The target is a DUF5678 domain-containing protein from the TACK group.

Target sequence: MTLVVKKVDERKLREFKAEAIRRGLTLSQAIEEAMDLWLSSRLLLTEADANNEAYAREKERLLKEHRGMYAVFAHARLVGVYATLDEVIAALKGIRPKHAVVVKVGEDKGGELEWWGGSTFL

Starting nanobody, numbered sequentially along the chain: QVQLQESGGGLVQAGGSLRLSCAASGTYLIILTMGWYRQAPGKEREFVAAIDIFGNTDYADSVKGRFTISRDNAKNTVYLQMNSLKPEDTAVYYCAVSRSLGDYRGNFDYWGQGTQVTVSS

Every structure and change in binding described here is a computed prediction rather than a measurement.

The first variant is Ile30Gln + Tyr110His. In CDR1, Ile30 rests against the target's Tyr70, Leu85 and Val102, with a backbone hydrogen bond to Val102, while Tyr110 in CDR3 has no consistent contact. Versus the parent sequence, here the starting nanobody, the variant is predicted to bind far worse and is dropped. No reliable bound arrangement emerges. A polar amide in a hydrophobic patch is a plausible cause, but this pair cannot assign blame.

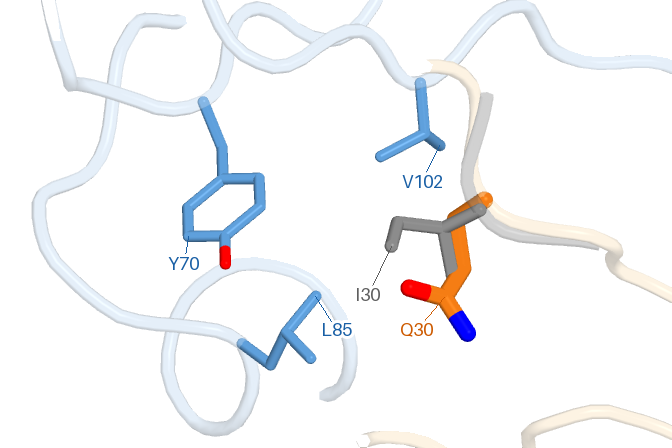
Ile30Gln overlaid on the parent's pose, with the old side chain gray, the new one orange, and target Tyr70, Leu85 and Val102 blue. These views use one predicted model apiece and draw its polar contacts as dashes; the text follows the consensus of the predictions, so the two can differ.

Gly26Thr + Leu29Ser alters CDR1, where Gly26 grazes target Glu112 and Trp115, and Leu29 lies against target Val103 and Trp116. After these mutations, the binder is expected to show a large loss in affinity. Its placement becomes uncertain. Serine probably gives up useful hydrophobic contact, although replacing a flexible glycine could also strain the loop.

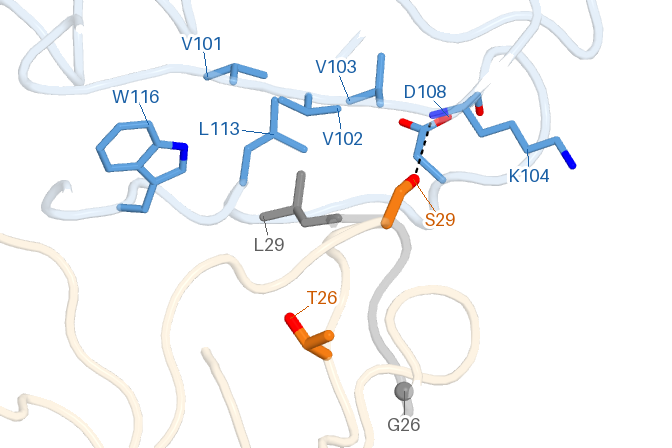
Gly26Thr + Leu29Ser, with target residues including Val103, Leu113 and Trp116.

Arg99Ile + Phe108Leu changes CDR3. Arg99 contacts target His99 and Trp116 and pairs its backbone with target Ala100, whereas Phe108 has no regular partner. The pair is expected to weaken the complex, and yields no dependable pose. Isoleucine's branch near the backbone may fit poorly, or Phe108 may help shape the loop.

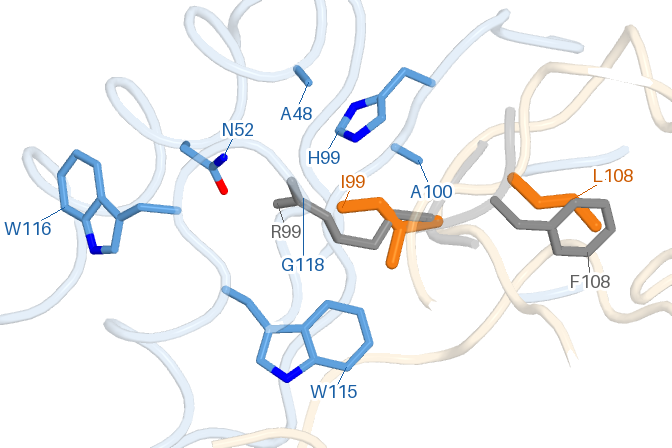
Arg99Ile + Phe108Leu, with target residues including His99, Ala100 and Trp116.

Leu29Phe replaces the leucine beside target Val103 and Trp116. The result is likely a poorer binder than the parent sequence. Phe29 loses those contacts and only brushes target Val102. Since both side chains are hydrophobic, the site seems to select for shape too, with a rigid ring unable to settle where leucine does.

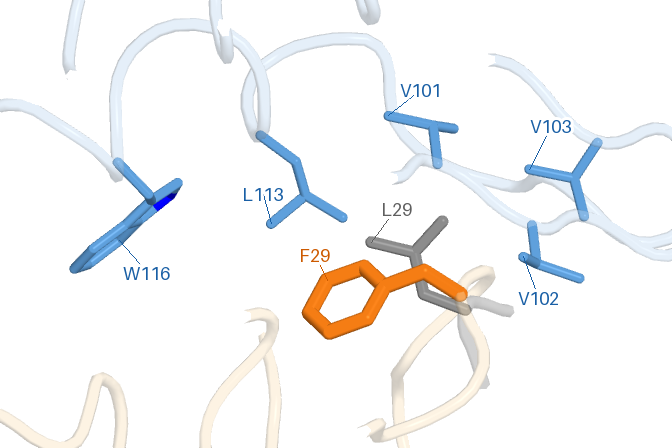
Leu29Phe, with target residues including Val102, Val103 and Trp116.

Ile53Trp + Arg99Gln changes a CDR2 residue touching target Ile89 and the arginine alongside target His99, Ala100 and Trp116. Within the binder, this change sharply decreases predicted affinity. No trustworthy pose remains. Tryptophan could be too bulky, and glutamine could cover the target less well than arginine's long stem, but their effects are entangled.

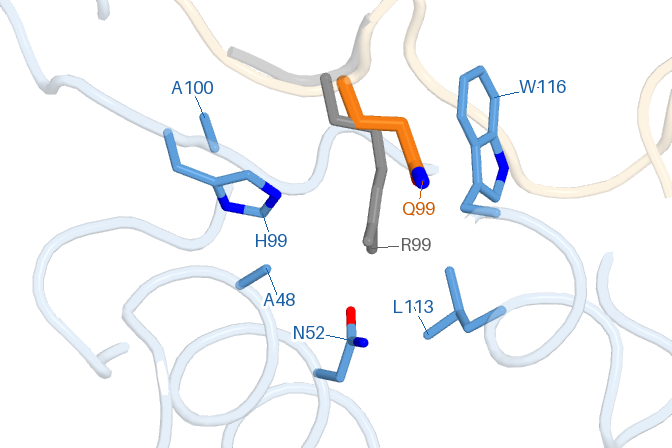
Arg99Gln overlaid on the parent's pose, with target residues including His99, Ala100 and Trp116.

Tyr110His now appears alone, at a position with no persistent target contact. Versus the parent sequence, it is predicted to bind about equally well, and it is not retained. His110 just skims target Trp115, so this position probably contributes too little for the exchange of rings to matter.

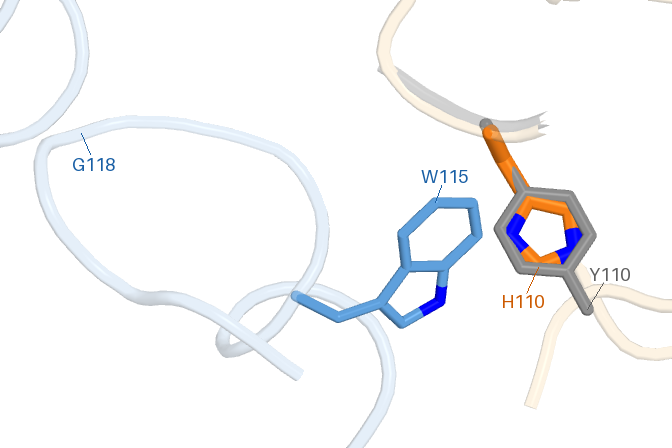
Tyr110His, with target Trp115 and Gly118.

Ile30Gln alone replaces the side chain nestled among target Tyr70, Leu85 and Val102. After this mutation, the binder shows a large computed loss in affinity and cannot be placed reliably. Ile30Gln is therefore enough to account for the first variant's result. Burying an amide means stripping away its water, and this largely nonpolar patch probably offers little in return.

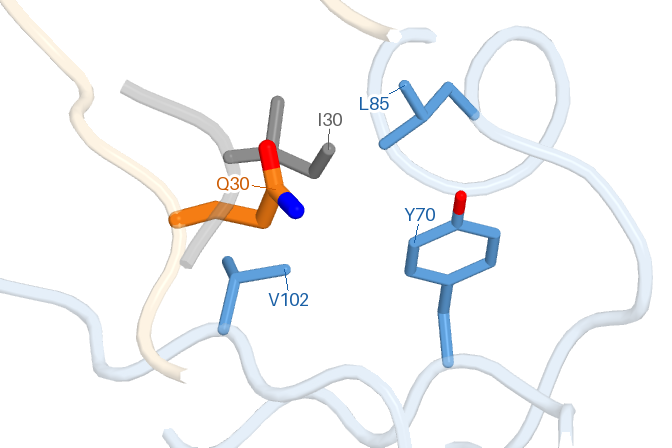
Ile30Gln, with target Tyr70, Leu85 and Val102.

Gly26Tyr + Phe54Leu alters the glycine near target Glu112 and Trp115 and the CDR2 ring lying on the target's helical Ile89, Leu92 and Lys93. The pair is expected to weaken the complex. Leu54 keeps the same partners and Tyr26 grazes target Lys109, but the binder shifts. Its Leu32 reaches target Val102 and its Leu101 backbone gains hydrogen bonds to target His99 and Ala100, while its Tyr28 leaves target Val103. The added contacts apparently do not make a better fit, and either mutation could be responsible.

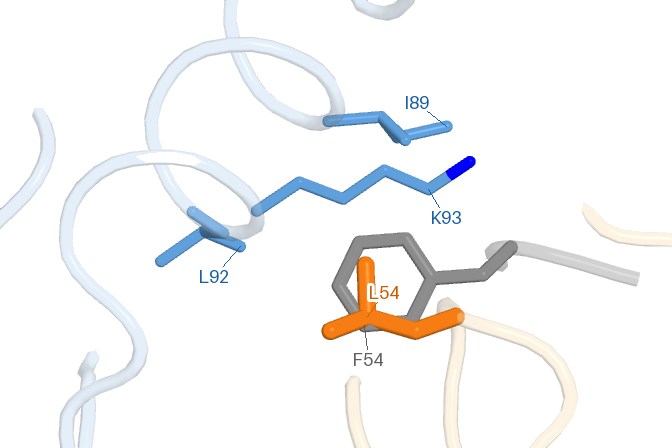
Phe54Leu, with target Ile89, Leu92 and Lys93.

Leu32Phe + Tyr110Ser replaces a CDR1 leucine touching target Ala100 and the tyrosine that lacks a stable partner. This is likely a far poorer binder than the parent sequence, with no well-defined pose. Phenylalanine may crowd the target strand, although serine removes a ring that histidine preserved at position 110 and could also contribute.

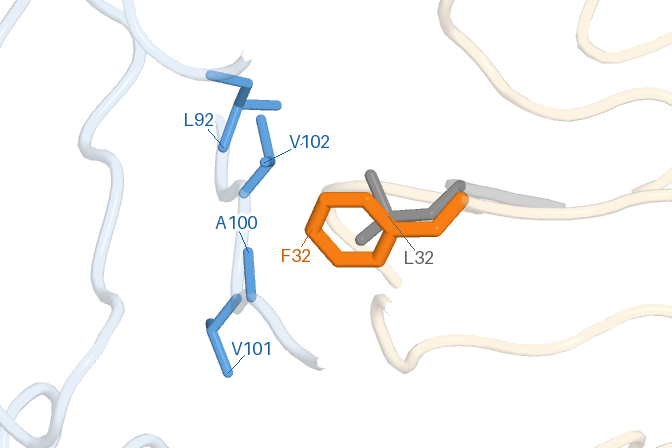
Leu32Phe overlaid on the parent's pose, with target Leu92, Ala100, Val101 and Val102.

In Phe54Asp + Asp109Met, the original phenylalanine covers target Ile89, Leu92 and Lys93, and the CDR3 aspartate lightly contacts target Trp116, Ser119 and Thr120. The change greatly decreases the binder's modelled affinity, leaving its contacts unresolved. Despite the nearby lysine, a carboxylate probably suits this greasy helix face badly. The methionine's share is unknown.

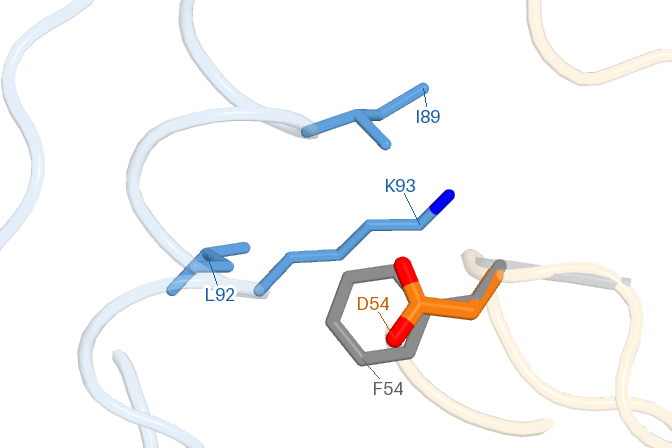
Phe54Asp overlaid on the parent's pose, with target Ile89, Leu92 and Lys93.

Ile31Leu moves a methyl branch in a CDR1 residue that only glances off target Trp116. Versus the parent sequence, it is predicted to bind far worse. There is no convincing pose, and the faint original contact does not explain so large an effect. Isoleucine may instead support the conformation of CDR1.

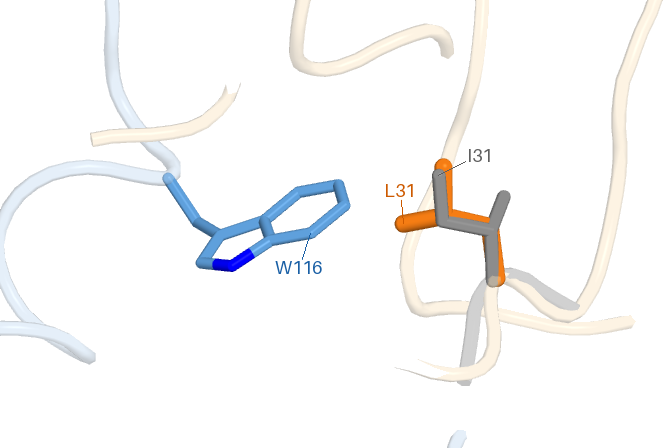
Ile31Leu overlaid on the parent's pose, with target Trp116.

Tyr28Gly + Gly102Tyr removes a ring from CDR1 and adds one to CDR3. Tyr28 lies against target Val103, Glu107, Asp108, Glu112 and Leu113, while Gly102 has no lasting contact. After these mutations, the binder is expected to gain affinity, and the variant becomes the parent sequence. The Gly28 backbone hydrogen-bonds to target Glu112 and to the backbones of target Lys104 and Glu107. Tyr102 leans on target Arg96, and binder Val2 and Val97 meet target Trp115. Glycine may let the main chain approach more closely, while an aromatic ring suits an arginine neighbour. Either or both could supply the gain.

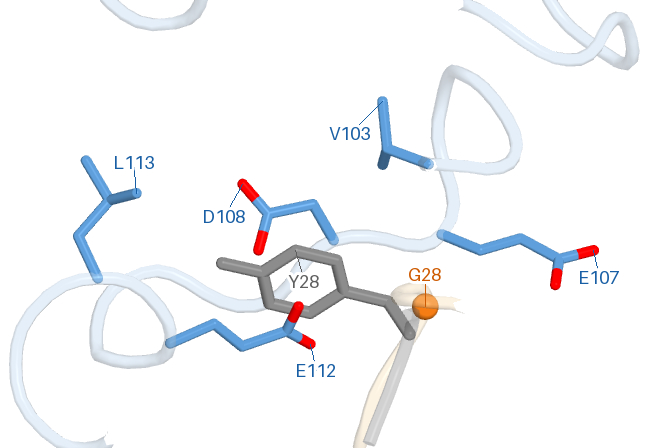
Tyr28Gly, with target Val103, Glu107, Asp108, Glu112 and Leu113.

Tyr110Phe removes the hydroxyl from a ring that now rests on target Trp115. It is expected to leave the strength of the complex about unchanged, and is not carried forward. Phe110 keeps the tryptophan contact, though binder Val97 loses its own. The hydroxyl appears dispensable.

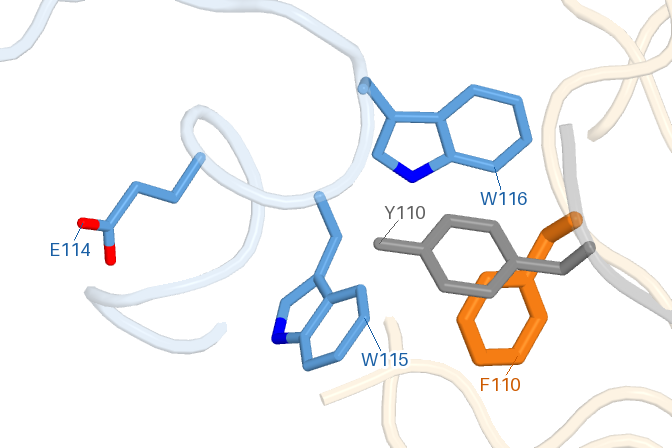
Tyr110Phe, with target Glu114, Trp115 and Trp116.

Leu32Tyr + Tyr102Leu changes the residues touching target Ala100 and Arg96, respectively. The result is likely a much poorer binder than the parent sequence, and no credible pose is found. A second setback with a ring at position 32 suggests limited room there. However, neither ring is tested alone, and losing Tyr102 may matter too.

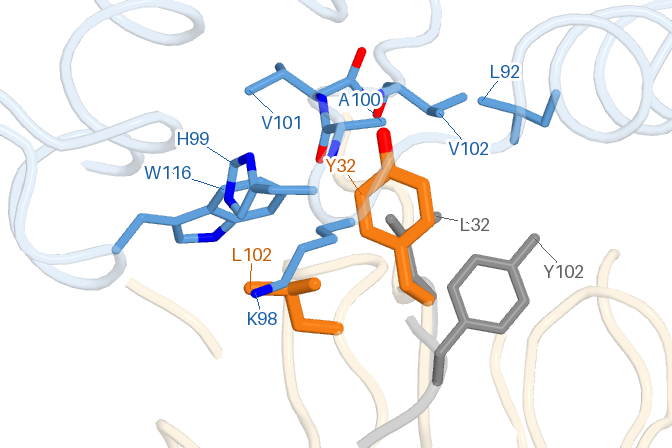
Leu32Tyr + Tyr102Leu overlaid on the parent's pose, with target residues including Leu92, Lys98 and Ala100.

Ile53Asn puts an amide in place of the hydrocarbon touching target Ile89. Within the binder, this change steeply decreases predicted affinity, and the bound arrangement becomes uncertain. Asparagine probably cannot replace the hydrophobic contact with the helix. Taken with the earlier, paired tryptophan mutation, this suggests a preference for a medium-sized nonpolar residue.

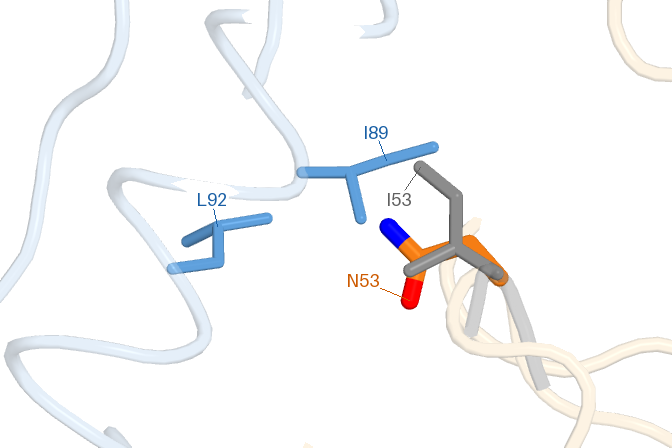
Ile53Asn overlaid on the parent's pose, with target Ile89 and Leu92.

Arg99Leu replaces the arginine that, in the current parent sequence, lies against target His99 and Trp116. Versus that parent, it is predicted to bind better, and it is carried forward. Leu99 keeps both partners, adds target Val101 and restores the backbone bond to target Ala100. Nearby, binder Val2 moves from target Trp115 to Trp116, and binder Thr27 and Gly28 hydrogen-bond to target Glu114, giving up bonds to Glu112 and Glu107, respectively. Leucine probably fills this hydrophobic site without burying a charge. The earlier isoleucine differs in shape, and came with another mutation in a different parent.

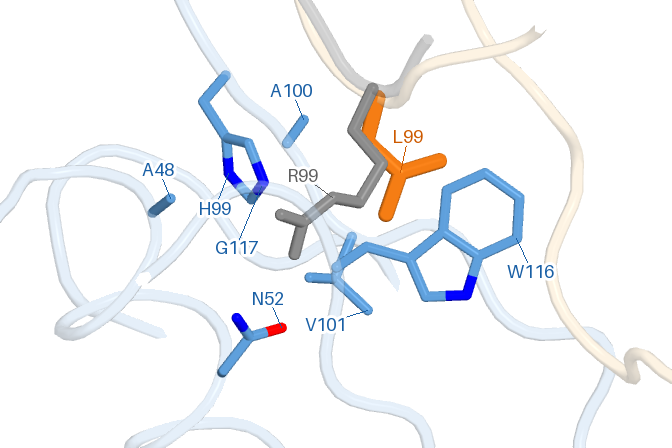
Arg99Leu, with target residues including His99, Ala100, Val101 and Trp116.

Thr27Ile + Leu99Tyr replaces the CDR1 threonine bonded to target Glu114 and the leucine contacting target His99, Ala100, Val101 and Trp116. After these mutations, the binder shows a predicted loss in affinity, so the parent sequence stands. Ile27 meets target Trp116 but has no hydroxyl to offer Glu114. Tyr99 retains only the Trp116 contact and the Ala100 backbone bond. Binder Gly28 and Leu29 also lose target Glu114, and binder Ile31 loses Trp116. A disrupted polar network, an oversized ring, or both could explain the loss.

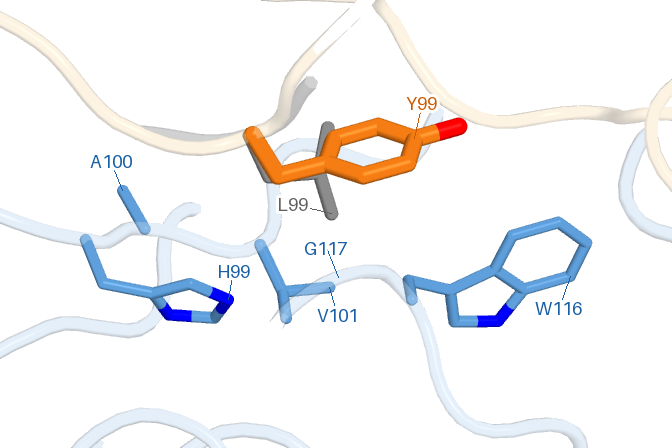
Leu99Tyr, with target residues including His99, Ala100, Val101 and Trp116.

The best design overall carries Tyr28Gly + Arg99Leu + Gly102Tyr. It is predicted to bind far better than the starting nanobody, with moderate confidence in the modelled interface.

Final sequence: QVQLQESGGGLVQAGGSLRLSCAASGTGLIILTMGWYRQAPGKEREFVAAIDIFGNTDYADSVKGRFTISRDNAKNTVYLQMNSLKPEDTAVYYCAVSLSLYDYRGNFDYWGQGTQVTVSS

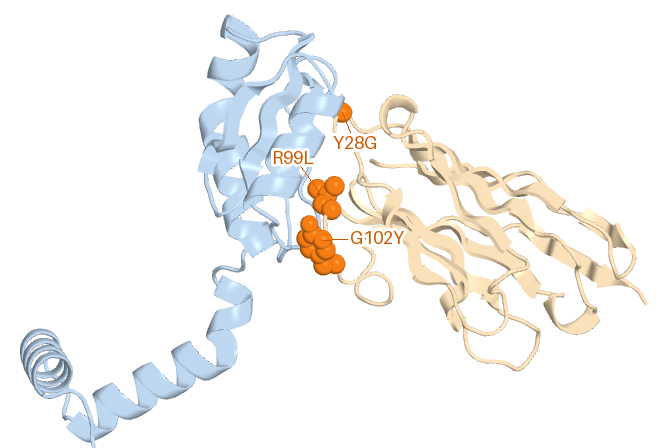
The final complex, with the target pale blue, the binder pale orange, and side chains that differ from the start as orange spheres.

The predictions favor a binder that pairs its backbone with the target's Lys98 to Lys104 stretch, through binder positions 28, 30, 99 and 101, and surrounds those bonds with well-fitted hydrophobic side chains. Single mutations give the clearest support to Leu29 against target Val103 and Trp116, Ile30 against target Tyr70, Leu85 and Val102, Ile53 against target Ile89, and Leu99 against target Val101 and Trp116. They also favor isoleucine over leucine at binder position 31.

Evidence from paired mutations is less direct. In the binder, it favors glycine at 28 together with tyrosine at 102, a hydrogen-bonding threonine at 27, leucine at 32 and phenylalanine at 54, and it gives no reason to replace Gly26. Position 110 tolerates histidine or phenylalanine. The predictions argue against polar replacements at 30 and 53 and an aromatic ring at 29, and more tentatively against serine at 29, rings at 32 or 99, and a negative charge at 54.